Scientist: The target is ribosomal protein S18 acetylase RimI from Synergistales.

Target sequence: MNFFREGGGEPWGFEQGEASGTIEIKSVNPADYESEIVDLYRRAYKGLEEYADTDIETIKRYLGWLYRRADGGFLVAFDGSRIVGFVSIDHKWLSPESHIVGEIHEILVDPDYQGKRIGKLLLEKAVDLLAKRGVKMIELWAGEKNFHAQNFYKSQGFEEKEKRGKWIRFIKNL

Starting minibinder sequence: MMTKEEKLEELLEDFIMQLLMWMKIYLSDGDNYEEGFKDFFKHFQELLKQIEKKFGEIIKEDFQ

Folding the sequences together gives this model.
């Protein structure tokens, strides 16, 4: 005979993101998974829309540009057939100092998988690929109100370098 | 295989998208437009040099 639970149970996040042993990272063309990736992008930026595109056609064009810049470095995390995150790199980006650097244009994880090391896995793959492509410094920009992302990047060895408008620049020397 | 025109269109789209990304960073602070525009313009000049070089490379592919 099972107990009936009264009151607020645990948030439903206990089992989310614990599938890291089954996560596969693959290079993809986002056009091959367009609806899923657009939906993931919009869900990941919920509450942070000031740092993201919200128009579906604009998001599709942006994903296509990310793919072309990445040159095989648009990496998607799969839990079975489910897309749970992606990262896009760019090893030919022009920094504010006019140097060629490695850029991580986007890294995001399904909200149901946050805090479950998917972001760390994606970032490690992105850093490794950029290093293989010969970059000496990696750069990314995070929204100033996106405290979760900022704390994540600091925990992964990125240093806050500067702020421009609503954006904070983080760097990692290789 | 991409045509010359498709390569040039892709280059232009890339140039525009890079400018939009930099506009979002340099010109997102409405109270500091003069400083933001000055920095944006300097960065624009460097980007233009890179695009001019790539444009020249694409044009030369078809004159061999």
């Amino acid at each position: 005979m099972n107990f009936f639970r009264e009151g607020g149970g645990e948030p439903w996040g206990f089992e989310q993101g614990e599938a890291s042993g089954t996560i596969e990272i693959k290079s993809v063309n986002p056009a091959d998974y367009e609806s899923e990736i657009v939906d993931l992008y919009r869900r990941a930026y919920k509450g942070l829309e000031e740092y993201a595109d919200t128009d579906i056609e604009t998001i599709k064009r942006y994903l296509g540009w990310l793919y072309r810049r990445a040159d095989g470095g648009f990496l998607v995390a799969f839990d079975g057939s489910r897309i749970v995150g992606f990262v896009s790199i760019d090893h030919k980006w022009l920094s504010p100092e006019s140097h060629i650097v490695g850029e991580i244009h986007e890294i995001l994880v399904d909200p149901d998988y946050q805090g479950k090391r998917i972001g760390k896995l994606l970032l490690e793959k992105a850093v490794d690929l950029l290093a293989k492509r010969g970059v000496k410094m990696i750069e990314l920009w995070a929204g100033e109100k996106n405290f979760h992302a900022q704390n994540f990047y600091k925990s992964q060895g990125f240093e806050e370098k500067e702020k421009r408008g609503k954006w904070i620049r983080f760097i990692k020397n290789l | 295989m991409m045509t010359k025109e498709e390569k040039l269109e892709e280059l232009l789209e890339d140039f525009i998208m890079q400018l939009l990304m930099w506009m979002k960073i340099y010109l997102s602070d409405g109270d500091n437009y003069e400083e933001g525009f000055k920095d944006f313009f300097k960065h624009f000049q460097e980007l233009l040099k890179q695009i001019e070089k790539k444009f020249g490379e694409i044009i030369k592919e078809d004159f061999q």

Colleague: All structures here are modeled, so every effect on binding is a prediction rather than a measurement.

Scientist: What does the first trial, Y26F in the binder's first helix, do?

Colleague: The prediction is essentially unchanged, so the starting design remains the incumbent, our best so far. Like tyrosine, phenylalanine rests against target R164, and it also reaches P96. The hydroxyl appears dispensable.

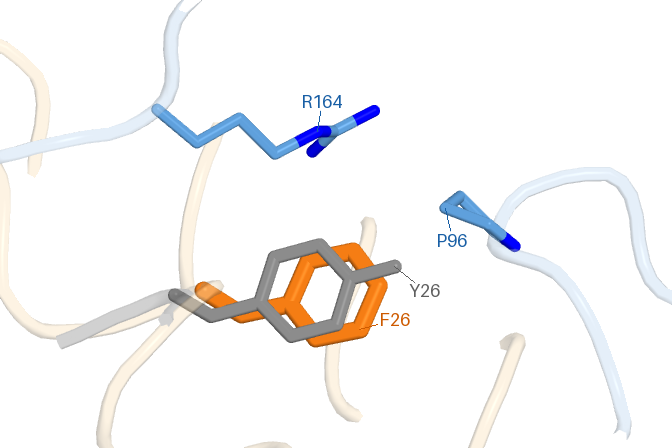
Y26F beside target P96 and R164, with the old side chain gray, the new one orange and target residues blue. Here and below, any dashes link polar atoms that lie close in one sampled model; the discussion ignores those that don't recur across predictions.

Scientist: And M17I, in the same helix?

Colleague: No real change is predicted, and the incumbent stays. Methionine touches target Y62 and W65, while the shorter, branched isoleucine keeps only W65. That suggests reaching Y62 is optional.

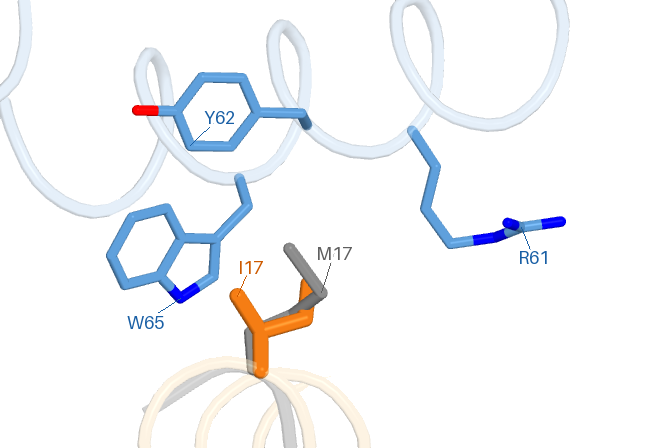
M17I with target R61, Y62 and W65.

Scientist: How do E13Q, M17F, M21Y and I25Q fare together?

Colleague: They give a predicted loss. Q13 gives up the salt bridge to target R68, Y21 keeps W93 but leaves W65, and Q25 loses R164. F17 retains methionine's partners. A polar glutamine may suit target W141 and W167 less than isoleucine does, though no substitution is isolated.

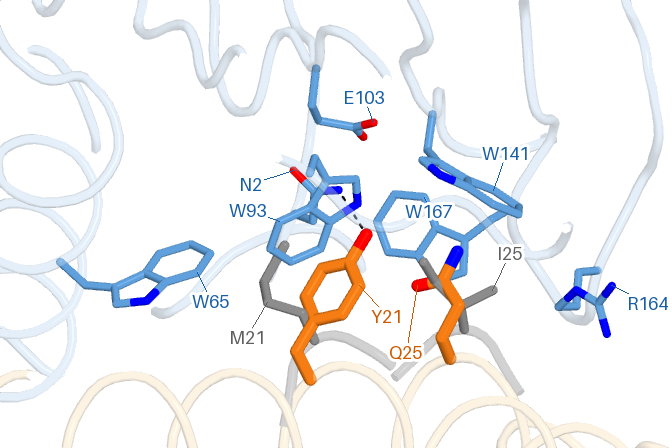
M21Y and I25Q with target W65, W93, W141, R164 and W167.

Scientist: What about H43W in the second helix?

Colleague: It brings neither a predicted gain nor a loss, so it is not kept. Tryptophan preserves histidine's hydrogen bond to the backbone of target L94 but loses P96. Both rings carry an NH donor, which may explain the tolerance.

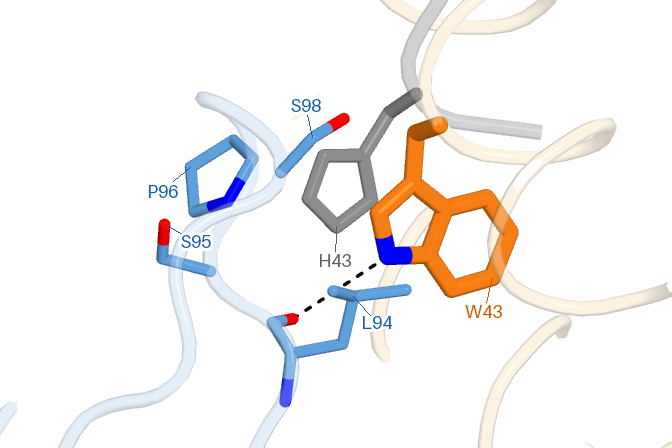
H43W with target L94, S95, P96 and S98.

Scientist: Suppose we combine E10R, E13I, W22F and D39S.

Colleague: The result is a predicted loss. R10 puts a positive charge beside target R68, while I13 removes a salt bridge to it. S39 offers target R164 a hydrogen bond in place of a salt bridge, and the smaller F22 keeps W93 but loses P96. Poorer charge pairing is a plausible contributor.

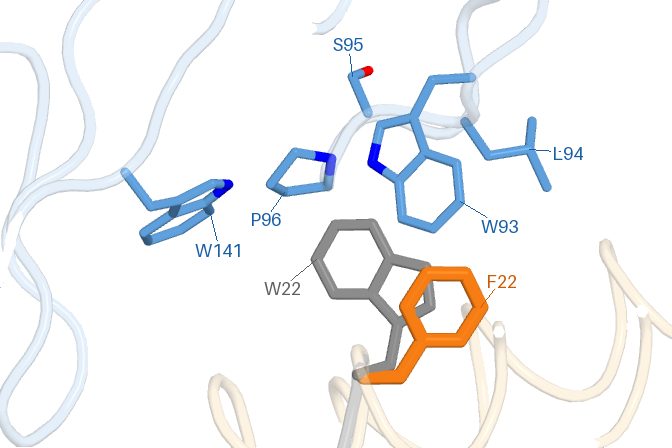
W22F with target W93, P96 and W141.

Scientist: What comes of D14N, M17I, Q50V and Q64N?

Colleague: A large predicted loss. D14 hydrogen-bonds to target W65 and forms a salt bridge with R69, whereas neutral asparagine merely rests against R69. V50 still touches target L94, and position 64 makes no lasting contact. With M17I tolerated alone, D14N is the likeliest suspect.

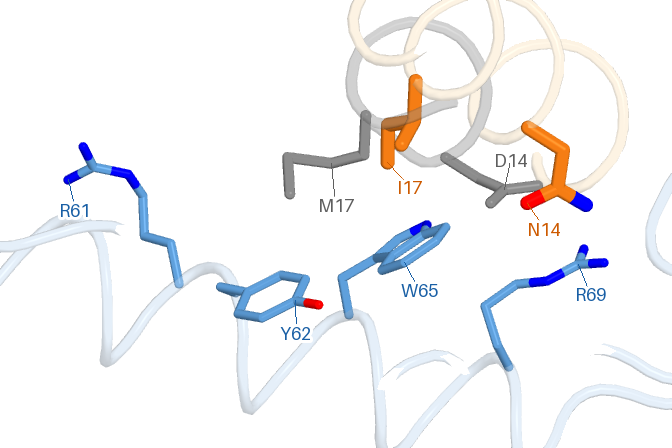
D14N and M17I with target R61, Y62, W65 and R69.

Scientist: And D14G, Q18R, M21D and Q50D?

Colleague: The predicted loss is large. The binder cannot be placed reliably, so its new contacts are unknown. Glycine removes the acid that pairs with target R69 and tends to destabilize helices. The other substitutions put charges where the incumbent meets target W65, W93 and L94, which could also be costly.

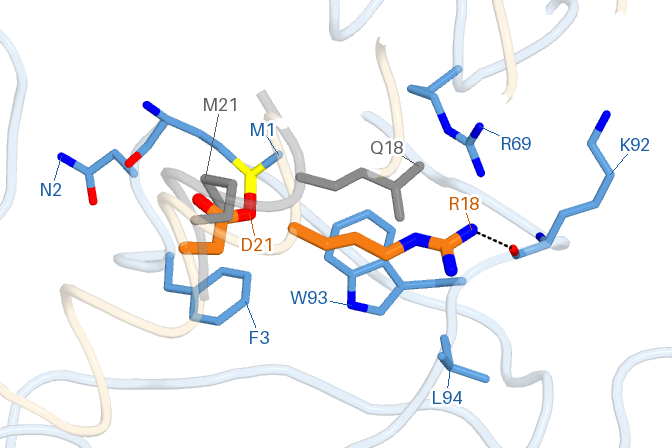
M21D and Q18R with target R69, W93 and L94.

Scientist: The next trial has E13W, K24N, Y26I and Q50M.

Colleague: That makes for a large predicted loss. K24 forms a salt bridge with target D53 and a backbone hydrogen bond with W167, but asparagine only grazes W167. W13 and I26 lose hold of target R68 and R164, respectively. M50 adds target I100 alongside L94, apparently too little to compensate.

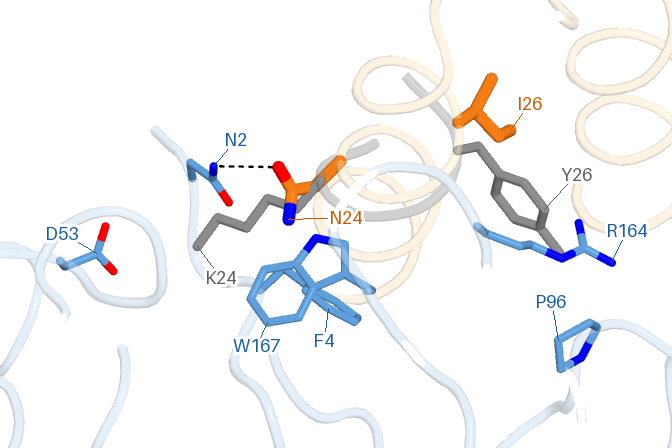
K24N and Y26I with target D53, R164 and W167.

Scientist: What does L47I do in the second helix?

Colleague: It gives a predicted gain and becomes the incumbent. Leucine has no lasting target contact, while isoleucine brushes target L94, and binder H43 now also meets S95. Branching nearer the backbone may adjust how the helix sits, but such small contact changes do not fully explain the gain.

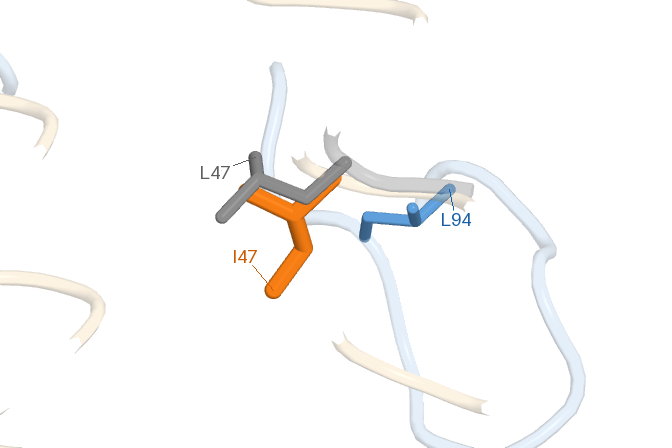
L47I with target L94.

Scientist: With I47 in place, how about M17R, Y26Q, S28N and E46L?

Colleague: A large loss is predicted. R17 keeps target Y62 and W65, Q26 hydrogen-bonds to R164, L46 sits closer to L94 and S98, and N28 only brushes G165. However, binder W22 loses target W93 and W141, and H43 loses its bond to L94. Those indirect changes may outweigh the new contacts.

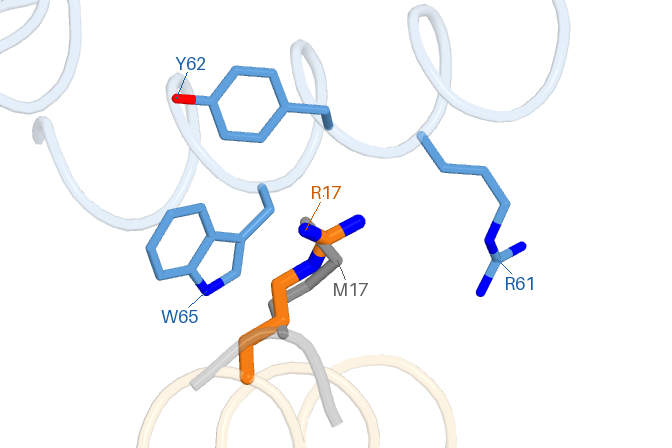
M17R with target R61, Y62 and W65.

Scientist: And S28W alone?

Colleague: By itself it causes a large predicted loss. Serine, late in the first helix, lies lightly against the target stretch from R164 to W167. Tryptophan finds no stable contact there, although binder D29 picks up K166. The bulky ring may be hard to accommodate in this arrangement.

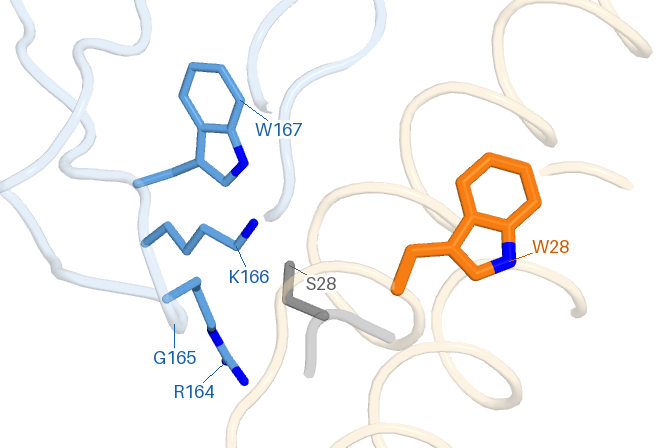
S28W with target R164, G165, K166 and W167.

Scientist: What happens with Y26K, D39N, H43Q and Q50R?

Colleague: We get a large predicted loss, with no trustworthy arrangement of the complex. K26 places a positive charge where tyrosine meets target R164, just as N39 removes that arginine's acidic partner. The other substitutions alter residues facing target L94. Repulsion is plausible, but there are no contacts to confirm it.

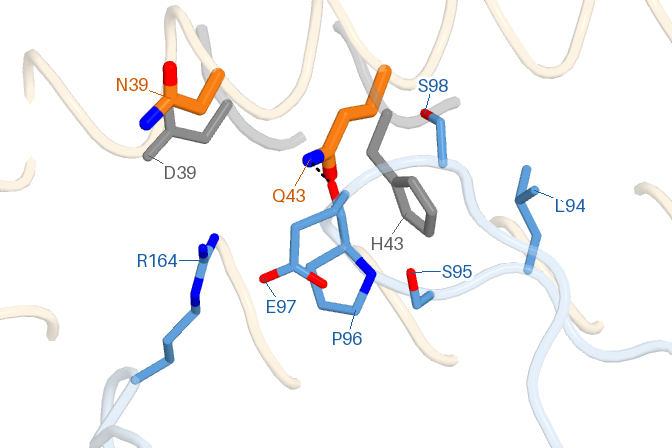
H43Q and D39N with target L94, S95, P96 and R164.

Scientist: Consider M21W, I25Y, S28W and H43V.

Colleague: This trial shows a predicted loss. W21 extends to target E103 and H105, Y25 trades R164 for M1, and W28 makes a backbone hydrogen bond with G165. Yet V43 lacks histidine's hydrogen bonds, and binder W22 loses target W93 and W141. The loss is milder than with S28W alone, so that substitution's cost seems to depend on its neighbors.

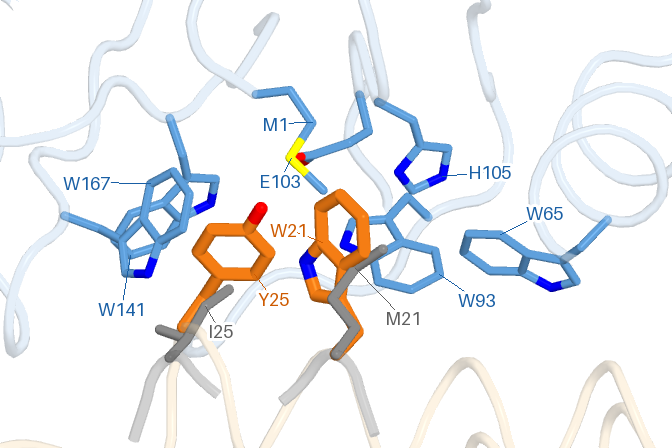
M21W and I25Y with target W65, W93, E103, H105, W141 and W167.

Scientist: Where do E10W, I25Y, Y26D and I47Y leave us?

Colleague: With a large predicted loss. W10 spreads over target W65, R68 and R69, D26 forms a salt bridge with R164, and Y47 still only skims L94. But Y25 loses R164, and binder W22 shifts from target P96 and W141 toward L94. A new salt bridge apparently cannot rescue this combination.

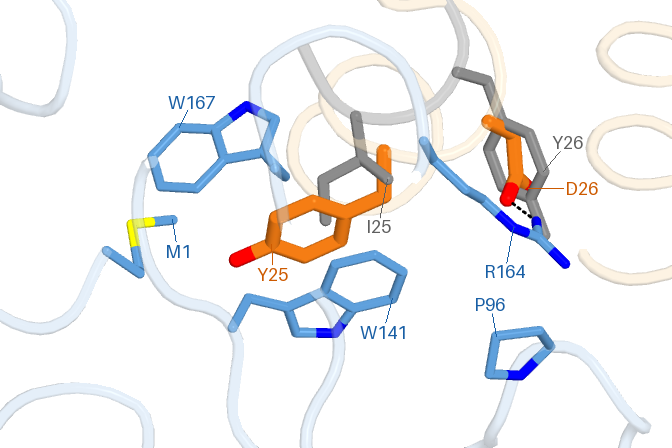
I25Y and Y26D with target P96, W141, R164 and W167.

Scientist: What about I47M?

Colleague: The prediction is about level, so I47 stays. Methionine brushes target L94 much as isoleucine does. Binder H43 loses its hydrogen bonds to the target backbone while E46 settles against target S98, suggesting those bonds are not indispensable.

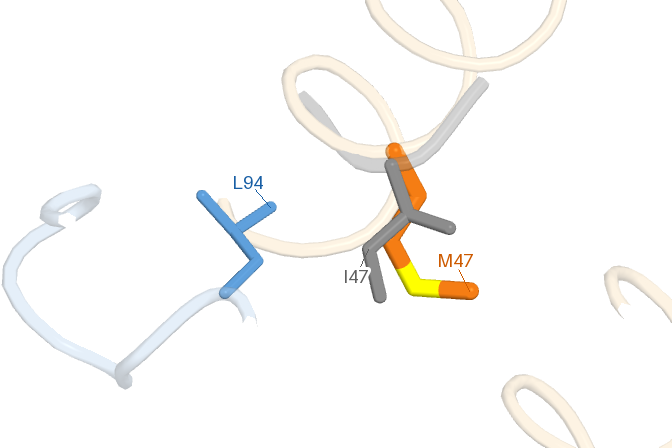
I47M with target L94.

Scientist: And E13K, K24I, Y26H and D31N?

Colleague: Together they bring a large predicted loss, and the binder's position becomes uncertain. K13 reverses the charge facing target R68, I24 cannot form a salt bridge with D53, and H26 changes the ring beside R164. D31 has no lasting contact to lose. The broken charge pairs are reasonable suspects.

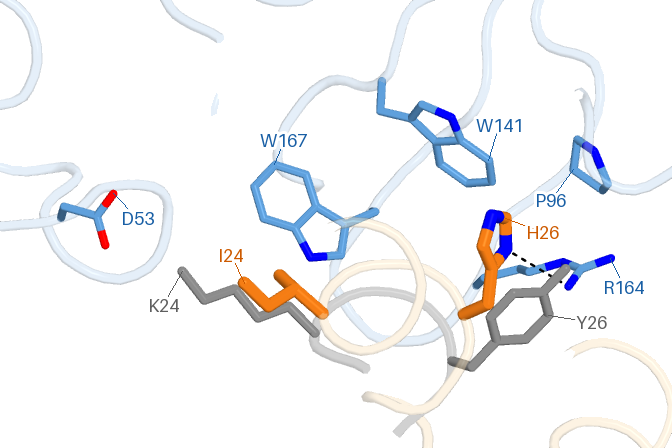
Y26H and K24I with target D53, R164 and W167.

Scientist: How do I16E, Q18E, M21V and E61S compare?

Colleague: They leave the prediction much the same and are not kept. E16 and E18 gain salt bridges to target R61 and R69, while binder D14 switches from R69 to R68, which E13 gives up. V21 retains target W65 and W93, and S61 stays clear of the interface. The acids seem partly interchangeable around these arginines.

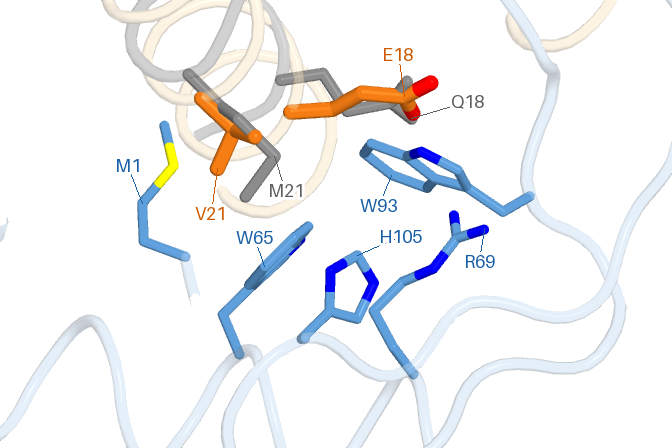
M21V and Q18E with target W65, R69 and W93.

Scientist: What follows from E10R, I25V, E46V and I47K?

Colleague: A large predicted loss follows. V25 keeps isoleucine's partners and V46 rests on target L94, but R10 and K47 bring positive charges near target R68 and R69. Binder W22 also loses target P96 and W141. Repulsion and disturbed packing could both contribute.

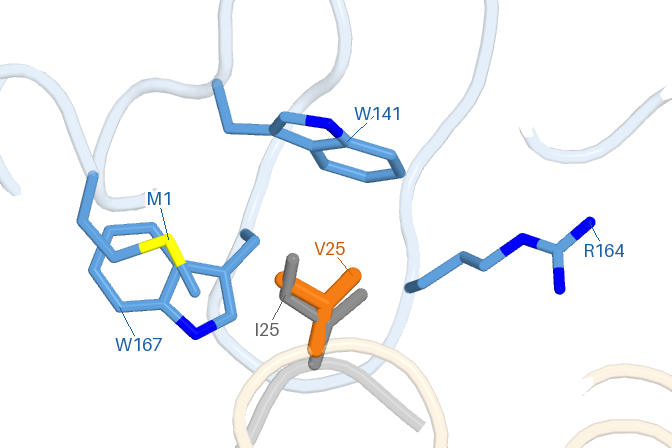
I25V with target M1, W141, R164 and W167.

Scientist: And M17I, Q18T, M21V and D62P?

Colleague: These yield a predicted gain and form the new incumbent. I17 trades target Y62 for R61 while keeping W65, T18 keeps W93, and V21 keeps W65 and W93. P62 makes no lasting contact. Binder S28 now hydrogen-bonds to the target backbone at R164, and D29 meets G165, though E13 loses its bridge to R68. Shorter side chains may let the helix settle closer, but no substitution earns the credit alone.

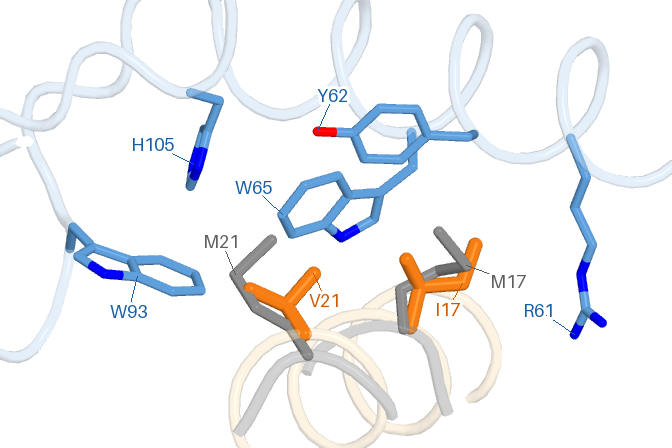
M21V and M17I with target R61, Y62, W65 and W93.

Scientist: Which design is best overall?

Colleague: That incumbent, which carries M17I, Q18T, M21V, L47I and D62P and shows a predicted gain over the start, with a confidently modeled interface.

Final sequence: MMTKEEKLEELLEDFIITLLVWMKIYLSDGDNYEEGFKDFFKHFQEILKQIEKKFGEIIKEPFQ

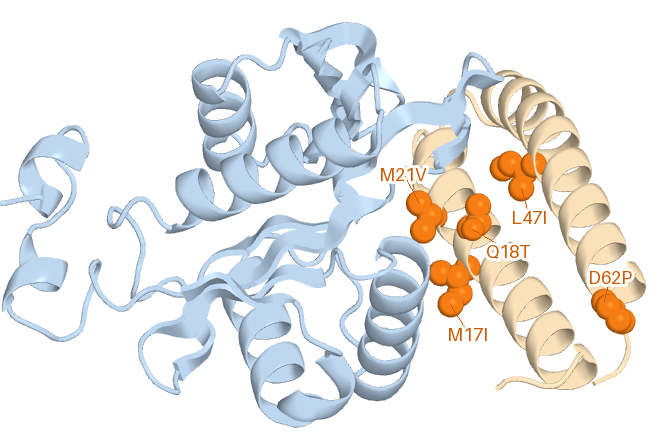
The final complex, with the target pale blue, the binder pale orange and side chains that differ from the start as orange spheres.

Scientist: So what does this target want from a binder?

Colleague: The predictions favor a largely hydrophobic first helix bordered by matched charges. Compact I17, T18 and V21 cover target W65 and W93. W22 spans target W93, P96 and W141, I25 meets W141, R164 and W167, and an aromatic ring at 26 rests on R164. A small serine at 28 suits the neighboring target backbone.

They also favor acids facing the target's arginines, with binder D14 at R69, D39 at R164 and E13 at R61 or R68, while binder K24 pairs with target D53. On the second helix, H43, Q50 and isoleucine or methionine at 47 suit the surface around target L94.

The predictions argue against extra positive charge near those arginines, stripping away salt bridges, displacing W22 and putting tryptophan at 28. Only that last warning rests on an isolated substitution; the others are inferred from combinations.